Antibody substitutions against a single-stranded DNA-binding protein

The surface this antibody Fv covers on its target, a single-stranded DNA-binding protein, consists mostly of beta strands, where aromatic and aliphatic side chains lie among acidic and basic ones. All structures and outcomes here are computed, and none has been checked by experiment.

Target sequence: MNAMNNFSVTGYICKDADVKNFDKAAIARFGIIIKHSERRGNETVTVSSILSLETWVKKEDTATLELLKKGKEVTVEGFFKPESYTKDGKNVMVLKNIATKVTPCVRDKKQDGPKEEKKKVSIQY

Starting antibody: VH: QVQLVESGGGVVQPGRSLRLSCAASGFLFYSSDLHWVRQAPGKGLEWVAVIFDIFGMKYYADSVKGRFTISRDNSKNTLYLQMNSLRAEDTAVYYCAREEFYEFFFVFLILIWGQGTMVTVSS VL: DIQMTQSPSTLSASVGDRVTITCRASQSVIDNLAWYQQKPGKAPKLLIYKASNLHSGVPLRFSGSGSGTEFTLTISSLQPDDFATYYCQQDYYGETFGQGTKVEIK

Here is the predicted structure of the unmutated complex.
């Protein structure tokens, strides 16, 4: 058992995923746009960032692949796979983000339900 | 700086076995998806196998499935192709190749190729 | 497996010519199509990925187009360095190369 290494983020698929299909599995690479609010002086600004992800799905899981289409809002759970190597005497960090679960994010503007997993509105970790 | 160097090729009789190696340097070997691609003399390119970084998943072309095994040893930065029950049609130059993922976010891309090693299967 | 058929198999051309190579897939590969250049005794080199994206360092005279089942590699003005064999490759379902197109001096 590895140490705790989990993330959960909500964002929009920025473009249709690049998908490789094999006999029993598909592997997809995609990006999500994550937005959060930052206070700058007396104003609140929205900052957008793109998170690159890779996921592995069973071939029959067509529902997950359909969620990886441009404009879909999804919640992604997964783990970080950080890697480092030396280039020209300097450490270089590469972060690989592995998605293990992708679910649709449906927002109901009529309700501010107190429950549910809190949505991230600020930078974590 | 990135280099892939294949070795282990040679002349073998049909039905015999051979193991190819691909030594890698200048990149994150265990984070890379690695391929074998072959080319018969005077013929085109044929994909053979891939081993993925994530969960070590492996996939093979139908022409080699059940006879060839792709594997890697991350401690030695080396990719292998174990070729059993060799046939004359397996005669080819065998290339190892690496996908580049960090340069081209969101895509799969075979970018880096070795120089190849020749395998000849003849009686 | 998805079959990739290139045409023509061999093409004779002169320096300065516009060259067009076609790749047809047996079923849709969307835009999961790459083009490679290979010279004798050398490993392939990537030219185009995702049907139309020029790989870094590839001369601007190269371009790719198409989607679904039909794809085209174009060299707008052939140069001496471009005499080579060209392969398309799909990676939507498994991986399959076309049989190659050899571009020769006329």

Residues are numbered sequentially along each chain, not by an antibody scheme. Each round alters the template, meaning the best design so far.

1. How would you describe the impact of heavy-chain Phe52Val and Tyr59Leu on binding? Prediction: strongly negative, most likely. In the template, both CDR-H2 rings rest against target Phe22, and Phe52 also meets target Ile27. The variant cannot be placed reliably, so its contacts are unknown. Smaller aliphatic side chains plausibly cover this hydrophobic patch less well, though neither substitution is tested alone.

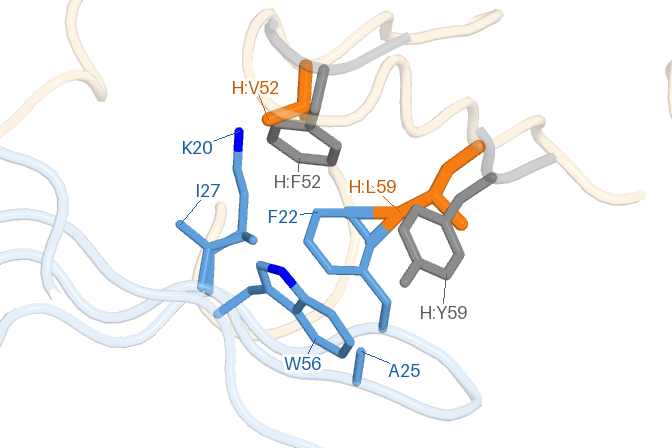
Heavy-chain Phe52Val and Tyr59Leu, with old side chains gray, new ones orange, and target residues including Phe22, Ile27 and Trp56 blue. Each close-up shows one of several predicted models, with close polar atoms joined by dashes; the text counts only contacts that most of the models share.

2. Do heavy-chain Leu28Lys and Phe106His, with light-chain Asp91Tyr, make this antibody a weaker binder? Prediction: yes, weaker. Heavy-chain Phe106 lies against target Cys14, Phe30, Gly31, Ile50 and Ser52, whereas the more polar histidine finds no lasting partner. Heavy-chain Lys28 gives up leucine's contact with target Glu83, and light-chain Tyr91 trades packing against target Lys20 for a backbone hydrogen bond. Any of these could contribute, and the template stays.

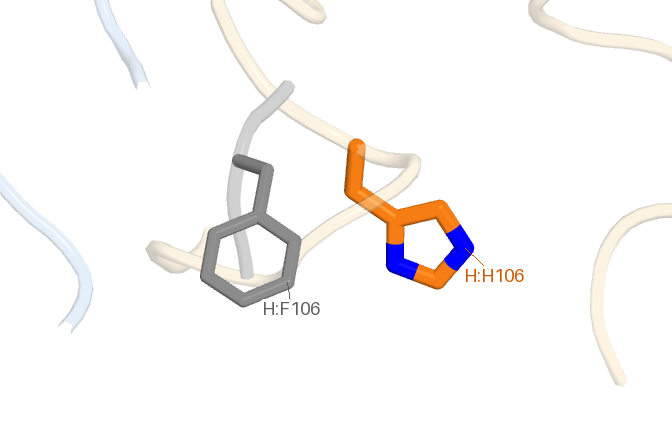
Heavy-chain Phe106His, with the old binder overlaid on the new pose and no target residue near enough to draw.

3. How does a variant with heavy-chain Tyr30Lys and Phe108Leu and light-chain Asp91Asn compare with the template? Prediction: it binds more weakly. Heavy-chain Phe108 in CDR-H3 spans target Asp18, Lys20, Ile27 and Arg29; leucine keeps only the lysine and arginine. Light-chain Asn91 still touches target Lys20 but has no charge to complement it, while heavy-chain Lys30 loses tyrosine's faint contacts. Their separate costs are unknown.

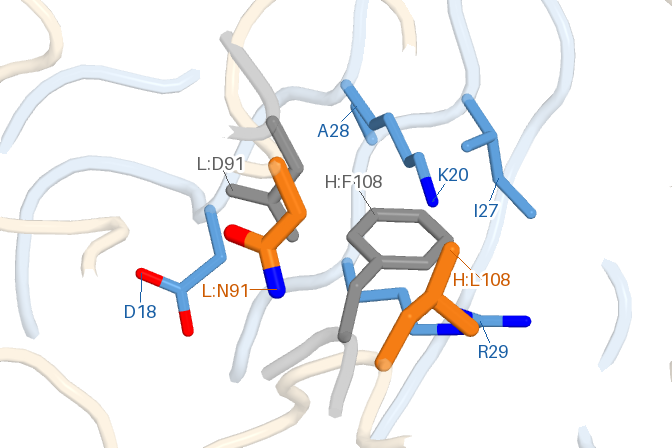
Heavy-chain Phe108Leu and light-chain Asp91Asn beside target Asp18, Lys20, Ile27 and Arg29.

4. Would one anticipate weaker binding with heavy-chain Gly26Glu and Phe55Tyr? Prediction: no, one would anticipate better binding. Heavy-chain Tyr55 in CDR-H2 preserves the ring contact with target Trp56 and also reaches target Phe79. Heavy-chain Glu26 grazes target Thr86, where glycine has no steady contact. Broader aromatic packing is a reasonable explanation, but the credit belongs to the pair, and both enter the template.

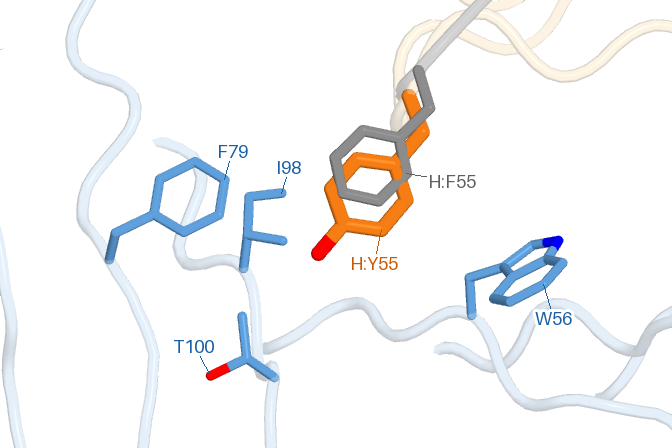
Heavy-chain Phe55Tyr with target Trp56, Phe79, Ile98 and Thr100.

5. What impact would you expect from heavy-chain Phe108Met? Prediction: negligible, most likely. Methionine stays against target Arg29 but gives up the ring's other packing, and the backbone hydrogen bond moves from target Asp18 to Lys20. These thinner contacts do not explain why predicted binding holds. The template keeps phenylalanine.

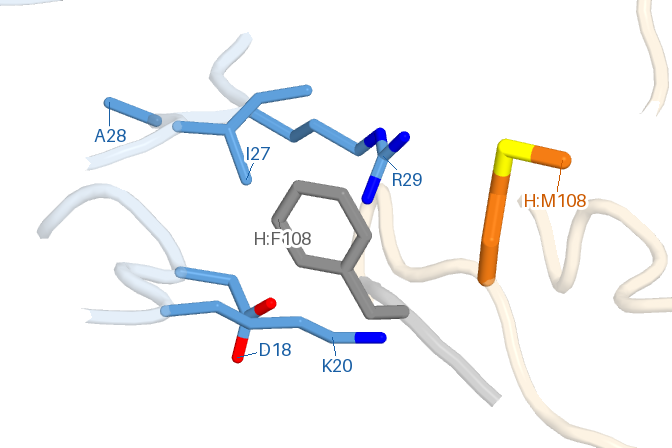
Heavy-chain Phe108Met among target Asp18, Lys20, Ile27, Ala28 and Arg29.

6. Does heavy-chain Phe27Leu make the antibody a weaker binder? Prediction: no, a stronger one. This CDR-H1 phenylalanine only brushes target Tyr85, and leucine makes no persistent target contact. The contacts leave the gain unexplained, although an effect on loop shape is conceivable. Leucine is carried forward.

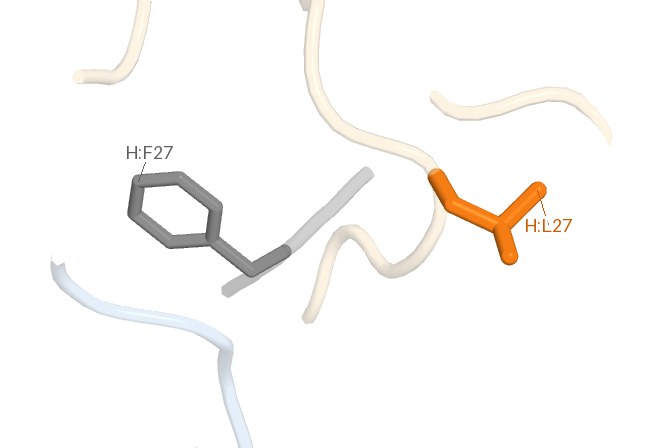
Heavy-chain Phe27Leu, with the old binder superimposed on the new pose and no target residue within drawing range.

7. How do heavy-chain Leu28Thr, Phe104Asp and Phe108Tyr leave binding relative to the template? Prediction: about the same. Heavy-chain Thr28 settles against target Tyr85, where leucine merely skims target Thr86. Heavy-chain position 104, previously unengaged, gains a backbone hydrogen bond to target Lys15. Heavy-chain Tyr108 keeps target Arg29 and reaches Lys96 but loses phenylalanine's wider packing. Gains and losses may cancel, and none of these substitutions is kept.

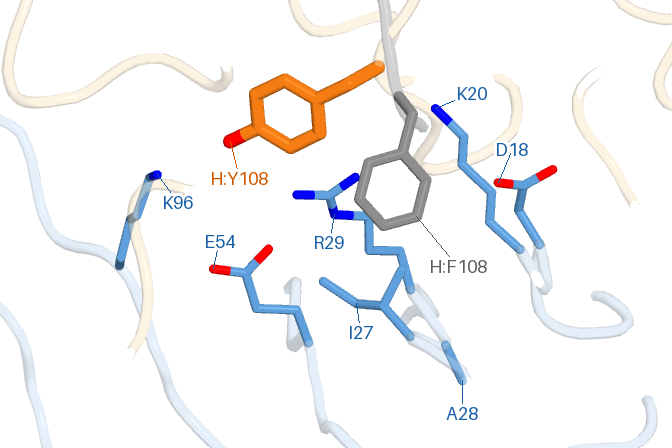
Heavy-chain Phe108Tyr with target residues including Asp18, Lys20, Arg29 and Lys96.

8. Would one expect a variant with heavy-chain Tyr30Asp and light-chain Glu95Tyr to bind less well? Prediction: yes, weaker binding is anticipated. Light-chain Glu95 in CDR-L3 forms a salt bridge with target Lys20, which tyrosine exchanges for contact with target Phe22. Heavy-chain position 30 remains at the fringe of target Glu83, now with a like charge. Either electrostatic change could be unfavorable.

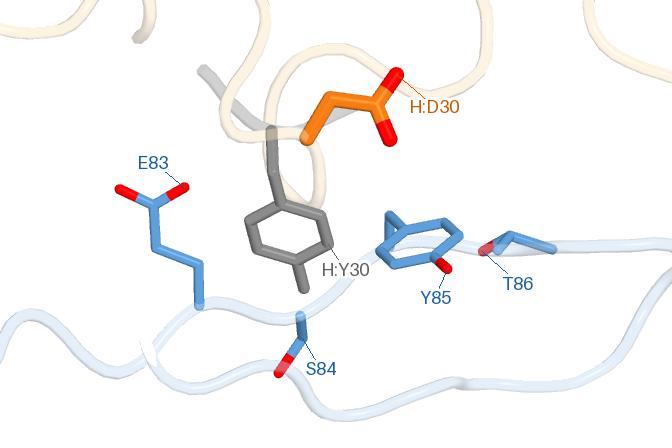
Heavy-chain Tyr30Asp near target Glu83, Ser84, Tyr85 and Thr86.

9. How would you describe the impact of heavy-chain Leu28Ser and Phe106Leu with light-chain Gly94Ser? Prediction: positive, most likely. Heavy-chain Ser28 replaces a glancing contact at target Thr86 with packing against Tyr85. Heavy-chain Leu106 covers less than phenylalanine but, unlike the earlier histidine, holds on to target Phe30 and Ser52, perhaps because it stays nonpolar. Light-chain Ser94 preserves the main-chain hydrogen bond with target Asn21, and heavy-chain Phe104 gains a backbone hydrogen bond to target Ser52. All three substitutions join the template, their individual shares unresolved.

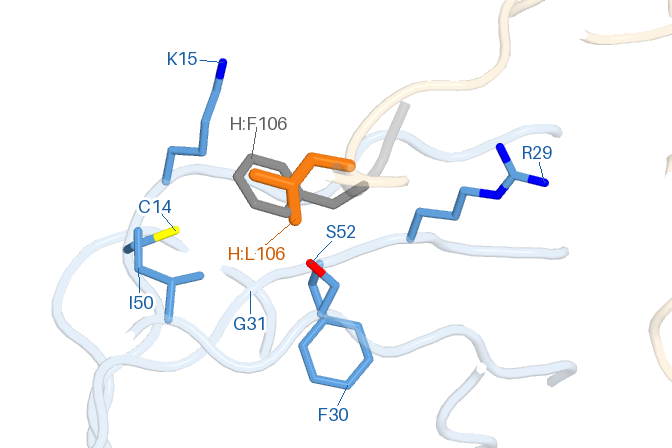
Heavy-chain Phe106Leu with target residues including Cys14, Phe30, Ile50 and Ser52.

10. Do heavy-chain Met57Arg and Phe108Tyr, with light-chain Asp91Tyr, make a weaker binder? Prediction: yes, much weaker. Light-chain Asp91 has a salt bridge to target Lys20 in this template, and tyrosine leaves only marginal contact. Heavy-chain Tyr108 hydrogen-bonds to target Glu54, but its packing shrinks to Arg29. Heavy-chain Arg57 lies against target Trp56, as methionine does. Lost charge pairing and lost packing may add up.

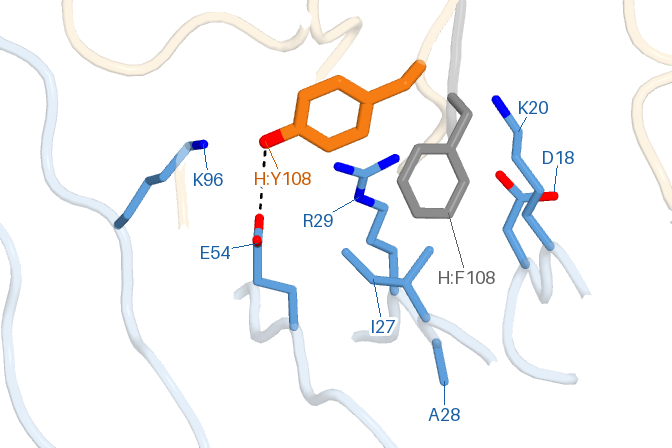
Heavy-chain Phe108Tyr with target residues including Ile27, Arg29 and Glu54.

11. How does a variant with heavy-chain Val107Thr and Phe108Tyr bind compared with the template? Prediction: more weakly. Threonine loses valine's backbone hydrogen bond to target Arg29 and only grazes target Asp18. Tyrosine rests on Arg29 alone, without the backbone bond to Asp18. This stretch of CDR-H3 may seat less well, but tyrosine is tolerated in round 7, so it cannot simply take the blame.

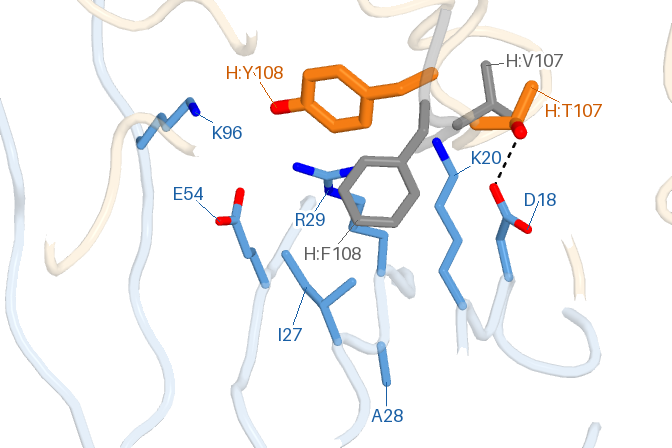
Heavy-chain Val107Thr and Phe108Tyr near target Asp18, Lys20, Ile27 and Arg29.

12. Would one anticipate weaker binding from light-chain Asp91Tyr alone? Prediction: yes, weaker binding is expected. Aspartate both touches target Lys20 and pairs with its charge, while the bulky, neutral tyrosine hardly engages it. This isolated change suggests that a small acid suits the site, and that the same substitution contributes to the declines in rounds 2 and 10.

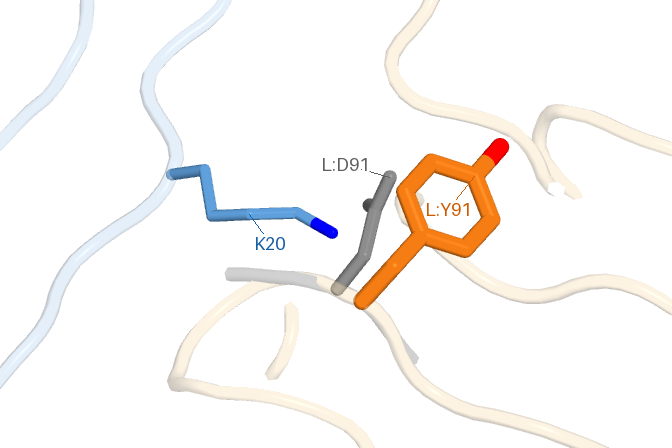
Light-chain Asp91Tyr beside target Lys20.

13. What is the impact of heavy-chain Phe101Trp with light-chain Ser94Tyr? Prediction: negligible, most likely. The heavy-chain ring switches from target Tyr85 to Lys96. Light-chain Tyr94 retains the main-chain bond with target Asn21, adds packing against target Phe22 and Asp23, and hydrogen-bonds to the latter's backbone. Contacts also shift around CDR-H2, possibly offsetting these additions. The template is unchanged.

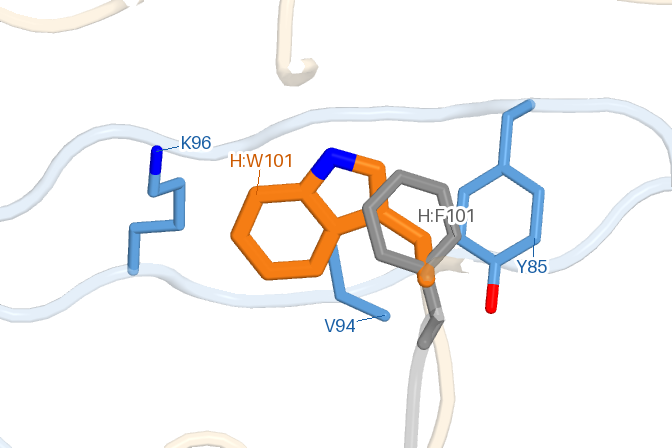
Heavy-chain Phe101Trp with target Tyr85, Val94 and Lys96.

14. Do heavy-chain Phe108Tyr and light-chain Glu95Asp make a weaker binder? Prediction: yes, weaker. The shorter acid keeps the salt bridge to target Lys20, whereas tyrosine again retains target Arg29 and loses packing against Asp18, Lys20, Ile27 and Ala28. That narrower coverage may matter, though a cost from shortening the acid cannot be excluded.

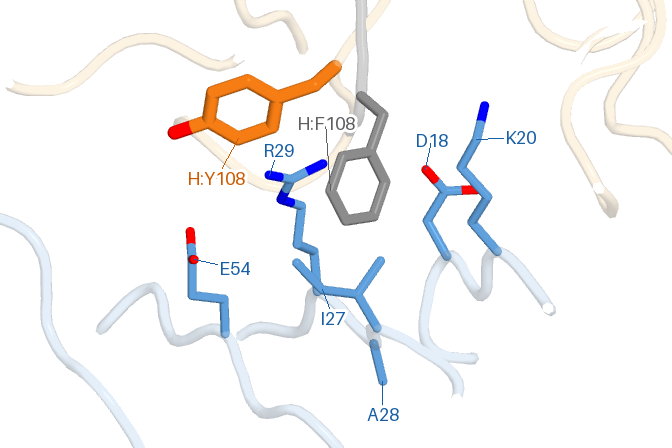
Heavy-chain Phe108Tyr amid target Asp18, Lys20, Ile27, Ala28, Arg29 and Glu54.

The best design overall is the template from round 9, carrying heavy-chain Gly26Glu, Phe27Leu, Leu28Ser, Phe55Tyr and Phe106Leu with light-chain Gly94Ser. Its interface is modelled with confidence, and it is predicted to bind far better than the starting antibody.

Final antibody: VH: QVQLVESGGGVVQPGRSLRLSCAASELSFYSSDLHWVRQAPGKGLEWVAVIFDIYGMKYYADSVKGRFTISRDNSKNTLYLQMNSLRAEDTAVYYCAREEFYEFFLVFLILIWGQGTMVTVSS VL: DIQMTQSPSTLSASVGDRVTITCRASQSVIDNLAWYQQKPGKAPKLLIYKASNLHSGVPLRFSGSGSGTEFTLTISSLQPDDFATYYCQQDYYSETFGQGTKVEIK

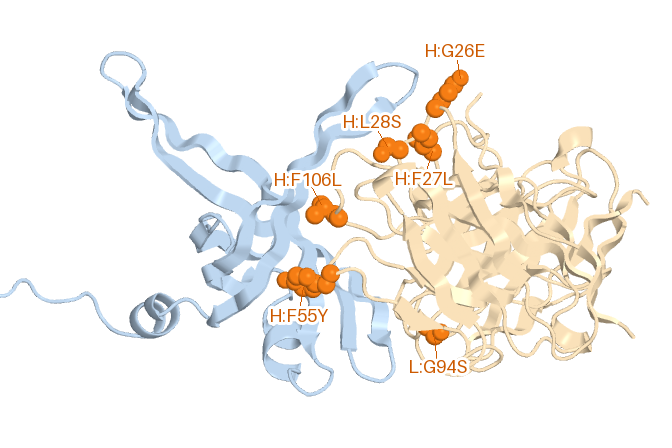
The whole final complex, with the target pale blue, the binder pale orange, and side chains that differ from the start as orange spheres.

What, then, does this target want? The predictions favor aromatic cover from heavy-chain Phe52 and Tyr59 around target Phe22, and from heavy-chain Tyr55 over target Trp56 and Phe79. They also favor acids facing its basic residues, especially light-chain Asp91 and Glu95 at target Lys20. Heavy-chain Asp33 and Glu99 pair with target Arg29, and heavy-chain Asp53 with target Lys81 and Lys96, though no round tests them.

In CDR-H3, the favored combination is a nonpolar residue at heavy-chain 106, valine at 107 and phenylalanine at 108, where methionine is tolerated and tyrosine never accompanies a gain. In CDR-H1, leucine is preferred at heavy-chain 27 despite lacking steady target contact. The predictions argue against shrinking both rings around target Phe22, replacing the acids at target Lys20 with tyrosine, and assuming that extra contacts alone improve a design.